Researcher: The target is the cell division protein FtsA from Methanocella, or possibly one domain of it: MFTDGSGGMELAGAGFVDTGYVKKRSNEAVPIGLKIGSTRTVLVMPNYEGSLDIVRTLTCVARYRDLFTGKLATKFGDEAAEEYADSVYFMFRAGLPQDDDSVKLAAQFIEYLVYRYNIPENSYVTLAHPAVENERGRKNLKEIISGMSIGRTGRQAWSEAFCGAIPAFEGLEAIKKTFMSVNMGSTTLEISAFRNGEPVHTVTLGTISGNLVDRKIRLGVQNETQGIVNIDLNTARKYKEEFANFIDYKPVYDSVHIHDRGQYGFKIEKSIMKPVEEYVNNVIEAIMENFFPQLAQDHYQTYKRVLTEPIILTGGMACIPGLRERIQQMLCDELEQKVTVISSERPDLAPAIGAFRISEYTLNYKE

The starting design is a minibinder of 69 residues: MRKLTEEELRRYRELLEEGVPGKRRMARELANDFSSAEFVREVIRRVGGEPREADIVYALLRRFVRKQQ

The two are predicted to dock like this:
């Protein structure tokens, strides 16, 4: 059973660590931050050097027939994607498992991480969760979390959008603020306003996502090469992550092996940045046409207040050089006022790092 | 600034009562007429709209005008 300080549904929103799950001996437990994303999972824990160990891997599984035993076997994470790219399955959609098989695979994935990275069972875990709109997704996520071997000292859940703001504010000061965040994920865009750690309003859009950008990059490369080069979606994602740049984009030169042609060289001039620029335009449209009108209508003082605080960007798309600055300038223009947009150094890791800080605080505060 | 008829003012008042959807429609219509920000604020004032309503309509109008260019 989880408590959640971000408000809303039990997993998606409201709750606090005042339920009595945390024991007095919490100072012996390892604090852990965990974000299980649709594409990547991030887990954060302390190391011996007083710094952070960060586990980051793809949230995926591959099932294959073992050549020596002849039986079906399972491989997880980056190894699965590298060795079985054509058969890899991502068991989370919009940050949640969608059916009973996905719940079982997700549980096995978590235990793979525990084994692979020697994650301590005597731990306190904060899960950075997405906005949850359906009861089945909530139930499935709770089932996975209740069954995992870690978090024996305690478990809680907080909004990943809120968790992602903590590193940007350089600590738990975010609990005291009224602010908004824009969480730019692989499957959804999540825009939230928070007041004292509680969500006031959230908009979630499945039509604006990093995965859609990847699909458009793939199509663009095919079109720029007259149909000759057909990259897979993992390659499109890597092109985006490595080469998208609002400050100084340079055309990308690469080559592929093509049957009957050998190594075929090609150039990517527009196929990466065109979808990325469209994505930013769509984010601004969502903020200005979907989020702010309703926030101003129902929560006018919060609307005015969030504009006086930095607007927080989280999620993998925020890693693109110059994207933050472009969004800031566009919002300043749209609102005809100064707007500050910030992100942490690693906005893709920020939700898990923020969740870790909440676990750390919870263990220390309870004595 | 053009004059608004009583029928137009009644229609805009009705749109404001529809909440955000009505404000969005009003903003889009005024954007199609290339209405100034000052004109929009005056219309809202004349139909008895609240400051939040003017902020909403104005922001949406600027957005829609920007998209037309």
């Amino acid at each position: 059973m989880f408590t959640d300080g971000s408000g809303g549904m039990e997993l998606a929103g409201a709750g606090f660590v005042d339920t009595g799950y945390v024991k007095k001996r919490s100072n012996e437990a390892v604090p852990i931050g965990l974000k299980i994303g649709s594409t990547r999972t991030v887990l954060v824990m302390p190391n011996y050097e007083g710094s952070l160990d960060i586990v980051r891997t793809l949230t995926c599984v591959a099932r294959y027939r073992d050549l020596f035993t002849g039986k079906l076997a399972t491989k997880f994470g980056d190894e699965a994607a590298e060795e079985y790219a054509d058969s890899v399955y991502f068991m989370f959609r919009a940050g949640l498992p969608q059916d009973d098989d996905s719940v079982k695979l997700a549980a096995q994935f978590i235990e793979y991480l525990v084994y692979r990275y020697n994650i301590p069972e005597n731990s306190y875990v904060t899960l950075a969760h997405p906005a949850v709109e359906n009861e089945r997704g909530r139930k499935n996520l709770k089932e996975i979390i209740s069954g995992m071997s870690i978090g024996r000292t305690g478990r809680q859940a907080w909004s990943e959008a809120f968790c992602g703001a903590i590193p940007a504010f350089e600590g738990l000061e975010a609990i005291k603020k009224t602010f908004m965040s824009v969480n730019m994920g692989s499957t959804t865009l999540e825009i939230s306003a928070f007041r004292n750690g509680e969500p006031v309003h959230t908009v979630t859009l499945g039509t604006i996502s990093g995965n859609l950008v990847d699909r458009k990059i793939r199509l663009g490369v095919q079109n720029e090469t007259q149909g000759i080069v057909n990259i897979d979606l993992n390659t499109a994602r890597k092109y985006k992550e490595e080469f998208a740049n609002f400050i100084d984009y340079k055309p990308v030169y690469d080559s592929v092996h093509i049957h009957d042609r050998g190594q075929y060289g090609f150039k990517i001039e527009k196929s990466i940045m065109k979808p990325v620029e469209e994505y930013v335009n769509n984010v601004i449209e969502a903020i200005m046409e979907n989020f702010f009108p309703q926030l101003a209508q129902d929560h006018y003082q919060t609307y005015k207040r969030v504009l006086t605080e930095p607007i927080i960007l989280t999620g993998g798309m925020a890693c693109i050089p110059g994207l933050r600055e472009r969004i800031q300038q566009m919002l300043c223009d749209e609102l005809e006022q100064k707007v500050t947009v910030i992100s942490s150094e690693r906005p893709d890791l920020a939700p898990a790092i923020g969740a870790f800080r909440i676990s750390e605080y919870t263990l220390n505060y309870k004595e | 600034m053009r004059k608004l008829t009583e029928e137009e003012l009644r229609r805009y008042r009705e749109l404001l009562e529809e909440g955000v959807p009505g404000k969005r429609r009003m903003a889009r219509e005024l954007a199609n007429d290339f209405s100034s920000a000052e004109f929009v604020r005056e219309v809202i004032r004349r139909v008895g709209g609240e400051p939040r309503e003017a902020d909403i309509v104005y922001a949406l109008l600027r957005r829609f005008v920007r998209k037309q260019q």

How does it sit?

Modeller: Mostly on its fourth helix. Binder Ile56 and Leu60 lie against target Pro293, while Arg62, Arg63, Arg66 and Lys67 form salt bridges to a patch of target glutamates: Glu285, Glu289, Glu334 and Glu336. Helix 2 adds contacts through Val20, Lys23 and Arg24. Any residue numbered above 69 belongs to the target, and the rest are the binder's. All structures and binding changes here are computed, not measured.

Researcher: In the first round, is the Tyr12→Leu variant a weaker or stronger partner for the target?

Modeller: Much weaker, the prediction says. Tyr12, in helix 1, has no stable contact with the target, yet with leucine the binder cannot be placed reliably. The ring may support the binder's own fold. The starting design remains the baseline.

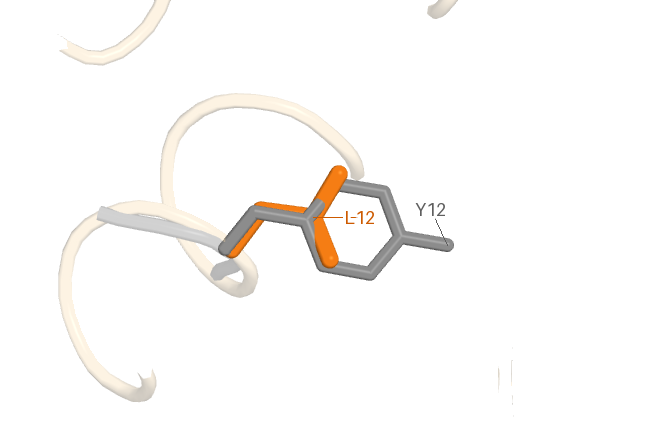
Tyr12→Leu laid onto the earlier pose, with the old side chain gray and the new one orange; target residues, blue in these close-ups, are too distant to be drawn. Only one of the repeated predictions is pictured each time, with dashes for its possible hydrogen bonds; a bond that most other predictions lack is treated as absent in the text.

Researcher: Is Pro21→Glu deleterious to binding?

Modeller: No, it is predicted to be advantageous, and it becomes the baseline. Neither residue holds a contact with the target, so the interface offers no explanation. Position 21 is in helix 2, and glutamate may suit that helix better than proline does.

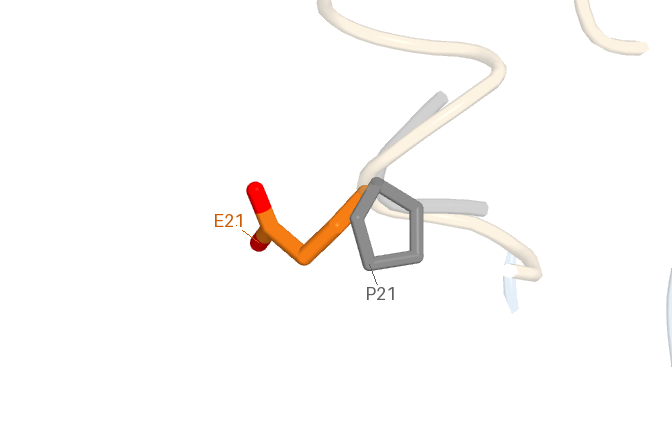
Pro21→Glu, with no target residue close enough to draw.

Researcher: Is Asp55→Glu + Arg62→Glu bad news for binding?

Modeller: Yes, the forecast is bad news, so the baseline stands. In helix 4, Asp55 packs against and hydrogen-bonds to Tyr300, while Arg62 bonds to the Glu334 backbone and pairs with Glu336. Neither new glutamate keeps a contact. A negative charge at 62 is probably repelled by its acidic surroundings, though either mutation could contribute.

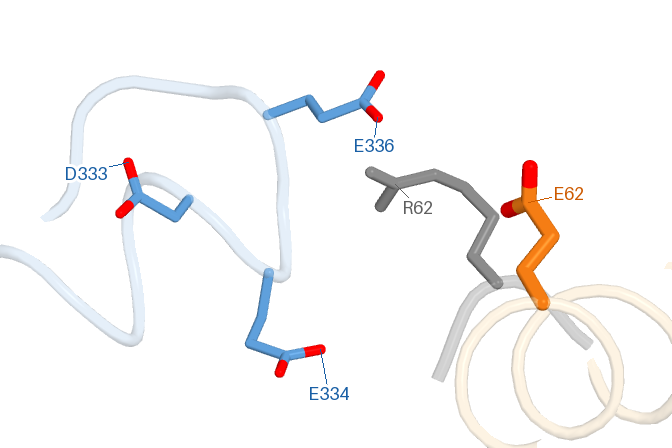
Arg62→Glu beside target Asp333, Glu334 and Glu336.

Researcher: True or false: Leu60→Val + Arg66→Asn would cost the binder some binding.

Modeller: True, the predicted loss is large, and the pair is dropped. Leu60 rests on Glu289 and Pro293, and Arg66 forms a salt bridge with Glu334; the variant has no dependable pose. Both replacements are shorter and less suited to a helix, and asparagine lacks the charge, but their effects cannot be separated.

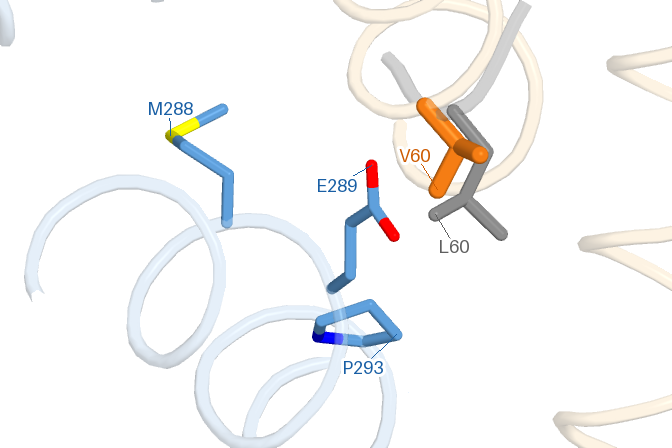
Leu60→Val beside target Met288, Glu289 and Pro293.

Researcher: Does Tyr58→Phe + Ala59→Leu make a weaker or stronger partner?

Modeller: Stronger, by the prediction, and both mutations join the baseline. Tyr58 only grazes Glu336, whereas phenylalanine packs against both Leu335 and Glu336. Ala59 has no lasting contact, but leucine reaches Met288, Phe292, Pro293 and Tyr303. Binder Ala37 also gains a backbone hydrogen bond to Glu336, and Asp55 gains packing against Tyr303. Covering this largely hydrophobic surface plausibly explains the gain, with the credit belonging to the pair.

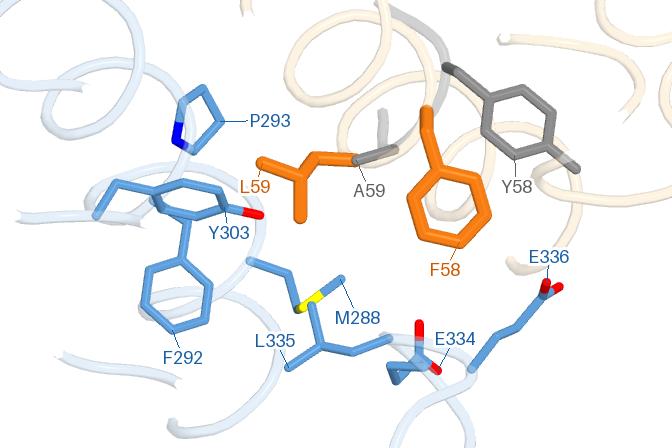
Ala59→Leu and Tyr58→Phe among target Met288, Phe292, Pro293, Tyr303, Leu335 and Glu336.

Researcher: Does Asp55→Glu + Leu60→His harm binding?

Modeller: Yes, it is predicted to do so severely, and is not kept. Glu55 retains aspartate's packing on Tyr300 and salt bridge to Lys304, but loses the Tyr300 hydrogen bond and the Tyr303 contact. His60 merely brushes Pro293, where leucine packs. The longer acid and the more polar ring may each fit poorly.

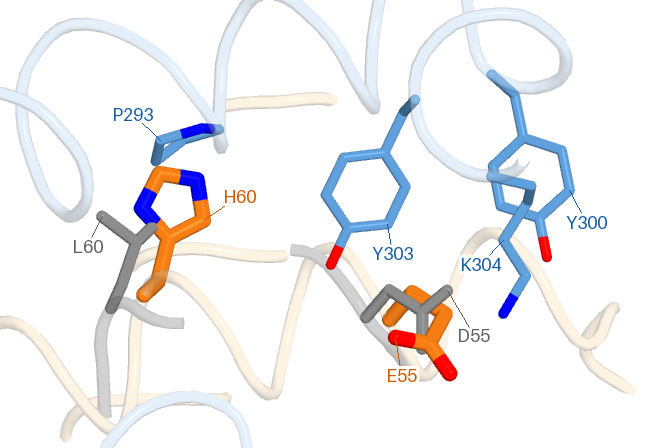
Asp55→Glu and Leu60→His near target Pro293, Tyr300, Tyr303 and Lys304.

Researcher: Would Ala37→Ser + Asp55→Gln be bad news?

Modeller: Yes, computed binding falls, and the baseline is unchanged. Ser37, in helix 3, still hydrogen-bonds to Glu336, as the alanine backbone does. Gln55 bonds to Tyr303 instead, giving up Tyr300 and the Lys304 salt bridge. The larger contact change is at 55, although this round does not isolate it.

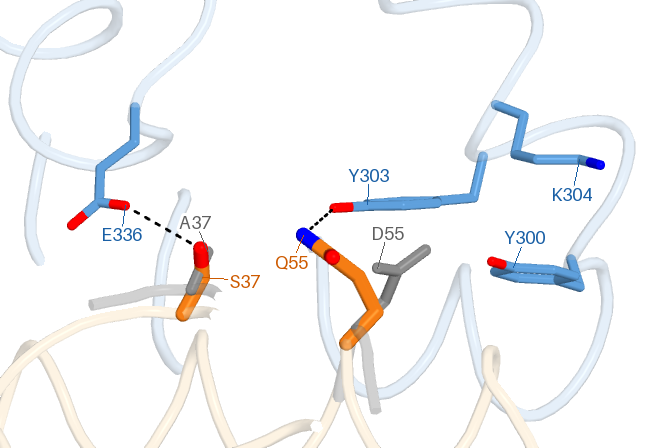
Asp55→Gln and Ala37→Ser with target Tyr300, Tyr303, Lys304 and Glu336.

Researcher: True or false: Arg52→Leu + Arg62→His would sacrifice some binding.

Modeller: True, binding is expected to drop, so neither is retained. Arg52 lies along Ala296, Gln297 and Tyr300 and bonds to the Gln297 backbone; leucine keeps only Tyr300. His62 finds Met288 and hydrogen-bonds to Glu289 and Glu334, but lacks arginine's salt bridges to Glu334 and Glu336. The new contacts apparently do not make up for the lost reach and charge.

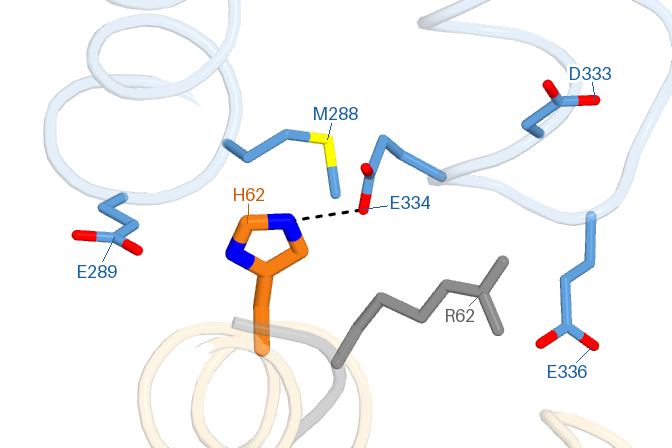
Arg62→His among target Met288, Glu289, Asp333, Glu334 and Glu336.

Researcher: Is the Arg24→Lys + Ile56→Leu variant a weaker or stronger partner?

Modeller: Stronger, as modelled, and it is the new baseline. Lys24 gives up arginine's salt bridge to Glu289, and Leu56 keeps Pro293 and Gln297 but leaves Ala296. Ala37 gains packing on Glu336, while Leu60 comes off Pro293. These contacts do not account for the improvement. Leucine generally suits helices better than isoleucine, which might help.

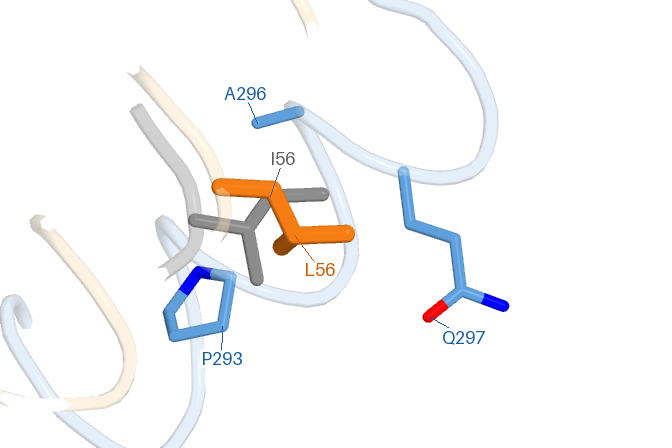
Ile56→Leu beside target Pro293, Ala296 and Gln297.

Researcher: Is Glu8→Asp deleterious?

Modeller: No, it is predicted to be neutral, and the baseline keeps Glu8. This helix 1 position makes no sustained target contact with either residue, and the charge is preserved.

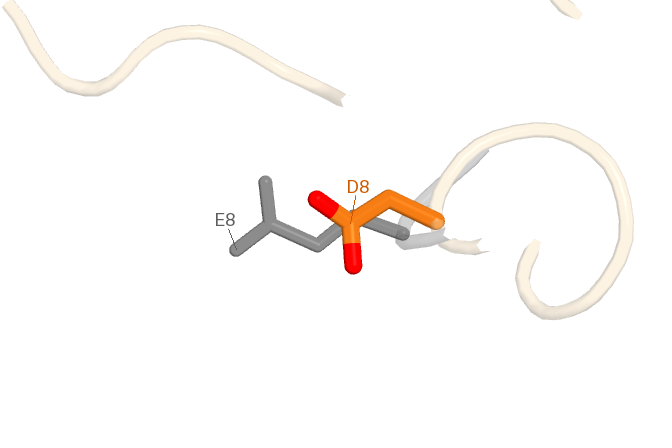
Glu8→Asp, with no target residue near enough to show.

Researcher: Is Gly49→Asn + Glu53→Asn bad news for binding?

Modeller: Yes, according to the prediction, and it is set aside. Neither loop position 49 nor helix 4 position 53 engages the target before or after, but the binder shifts. Val20 and Lys23 gain contacts around Pro293 and Gln297, while Ala37 loses Glu336 and Phe58 loses Leu335. The mutations may alter how helix 4 is presented.

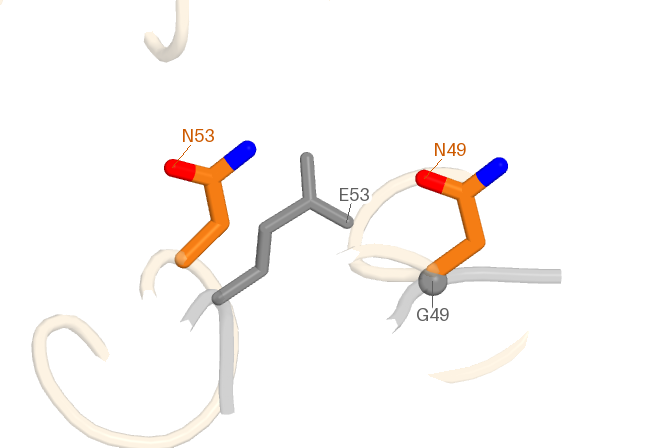
Gly49→Asn and Glu53→Asn, with no target residue close enough to draw.

Researcher: True or false: Glu8→Asp + Ala27→Leu would cost some binding.

Modeller: True, a great deal is lost in the prediction, and the baseline holds. Neither position contacts the target in either form, but Val20 leaves Gln297 and Leu56 slides from Pro293 to Ala296. Since Glu8→Asp alone is neutral, Ala27→Leu is the likely cause, perhaps because a bulkier side chain on helix 2 crowds the binder's fold.

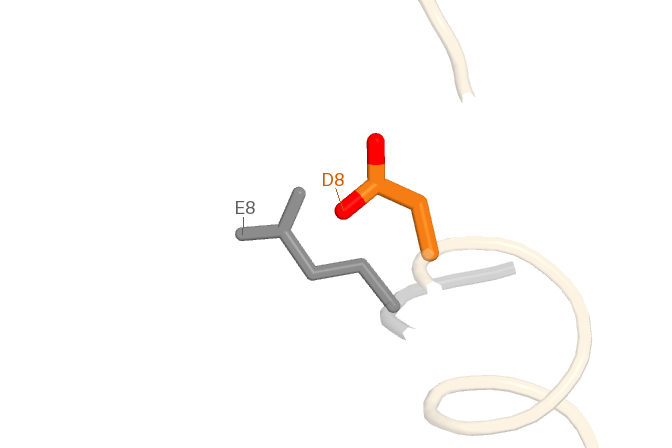
Glu8→Asp with the old binder laid onto the new pose and no target residue near enough to show.

Researcher: Does Arg28→Gln give a weaker or stronger partner?

Modeller: Neither, going by the prediction, so Arg28 stays. Both residues at this helix 2 position lack a persistent target contact, and the charge seems dispensable.

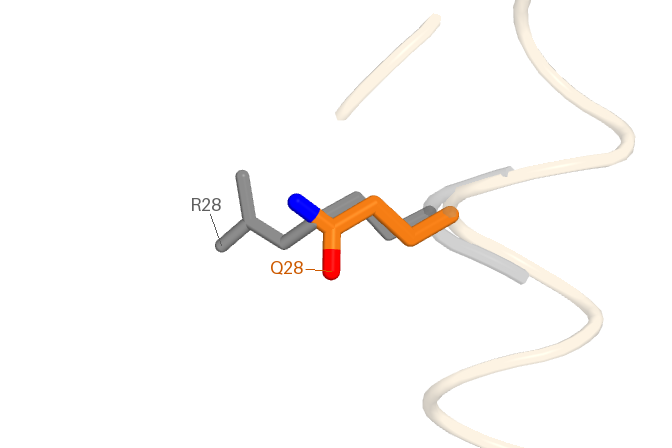
Arg28→Gln, with no target residue close enough to draw.

Researcher: Is Glu53→Asn + Arg62→Lys detrimental to binding?

Modeller: Yes, it is computed to be, and is not carried forward. Lys62 keeps the Glu336 salt bridge but loses arginine's hold on Met288 and Glu334, suggesting that charge alone is insufficient. Position 53 still has no contact. However, the binder shifts much as it does with Gly49→Asn + Glu53→Asn, again losing the Ala37 and Phe58 contacts to Glu336 and Leu335, so the shared asparagine may be responsible.

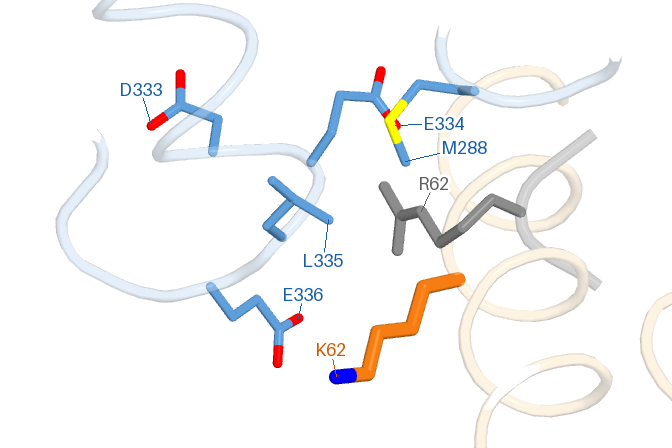
Arg62→Lys among target Met288, Asp333, Glu334, Leu335 and Glu336.

Researcher: Would Phe34→Trp + Arg62→Met be bad news?

Modeller: Yes, very bad news for predicted binding, and the pair is discarded. Phe34, in a loop, just skims Glu336, and tryptophan loses even that. The binder adopts a different pose, with Met62 against Thr362. Methionine cannot form arginine's salt bridges, which may release the binder from the acidic patch, though the larger ring could also interfere.

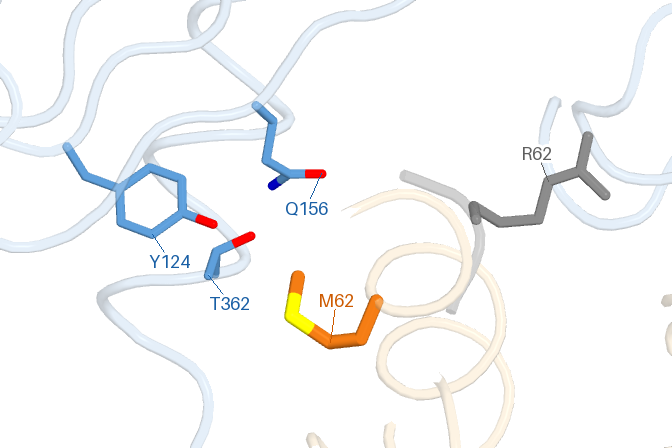
Arg62→Met near target Tyr124, Gln156 and Thr362, with the old binder laid onto the new pose.

Researcher: True or false: Phe58→Tyr + Arg66→Lys would give up some binding.

Modeller: True, the modelled loss is large, and the baseline stays. Restoring tyrosine exchanges packing on Leu335 and Glu336 for a glancing touch on Glu336. Lys66 fails to keep the Glu334 salt bridge, and Arg62 loses its packing on Met288 and Glu334. The hydroxyl may be unwelcome and lysine may lack the reach, but neither is isolated here.

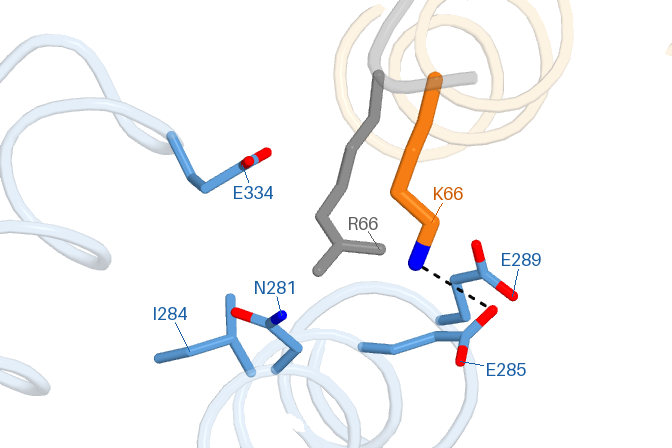
Arg66→Lys near target Asn281, Ile284, Glu285, Glu289 and Glu334.

Researcher: Is the Asp55→Gln variant a weaker or stronger partner?

Modeller: Weaker, the prediction indicates, so Asp55 remains. Aspartate packs against Tyr300 and Tyr303 and hydrogen-bonds to Tyr300; glutamine engages only Tyr303. This mutation could therefore explain the earlier loss with Ala37→Ser. Since glutamate also misses the Tyr300 bond, the short side chain probably matters beyond its charge.

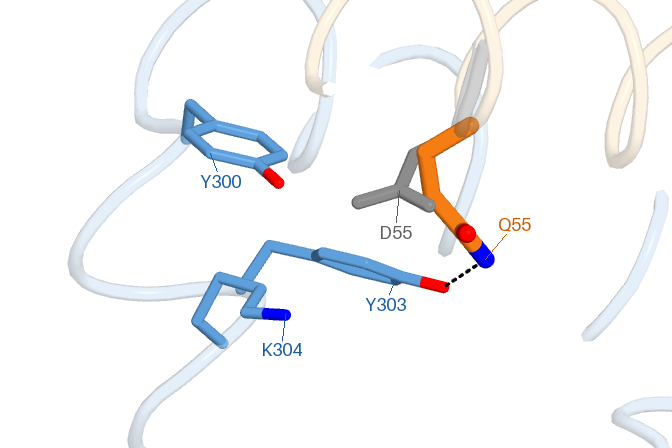
Asp55→Gln beside target Tyr300, Tyr303 and Lys304.

Researcher: Which design is best overall?

Modeller: The one carrying Pro21→Glu + Arg24→Lys + Ile56→Leu + Tyr58→Phe + Ala59→Leu. It has a confidently modelled interface and far better predicted binding than the start: MRKLTEEELRRYRELLEEGVEGKKRMARELANDFSSAEFVREVIRRVGGEPREADLVFLLLRRFVRKQQ

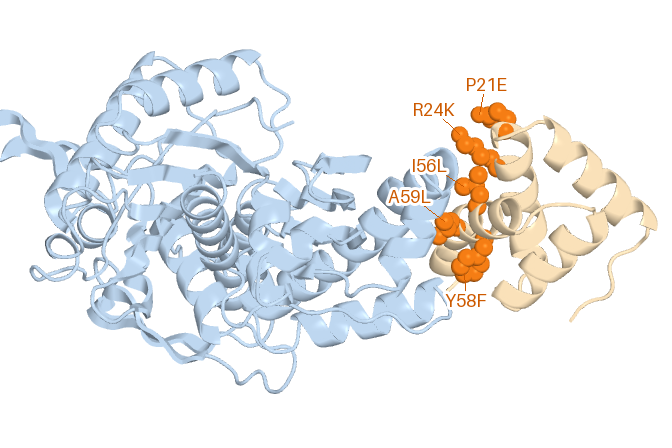
The final complex, with the target pale blue, the binder pale orange and the side chains that differ from the start as orange spheres.

Researcher: What does this target want from a binder?

Modeller: The predictions favor a helix with a hydrophobic middle and polar anchors on either side. Leu56 covers Pro293 and Gln297, Leu59 meets Phe292, Pro293 and Tyr303, and Phe58 lies against Leu335 and Glu336. At one end, a short aspartate at 55 fits the two target tyrosines, with Arg52 also on Tyr300. At the other, Arg62 pairs with Glu334 and Glu336, Arg66 pairs with Glu334, and Arg63 rests on Glu289. Val20 and the Ala37 backbone add support from neighboring helices.

They disfavor lengthening residue 55 or replacing Arg62, Arg66 or Leu60, though the evidence for those three comes from paired mutations. Away from the interface, they argue against leucine at 12 and probably against bulk at 27 and asparagine at 53, since residues that never touch the target may still hold the binding helix in place.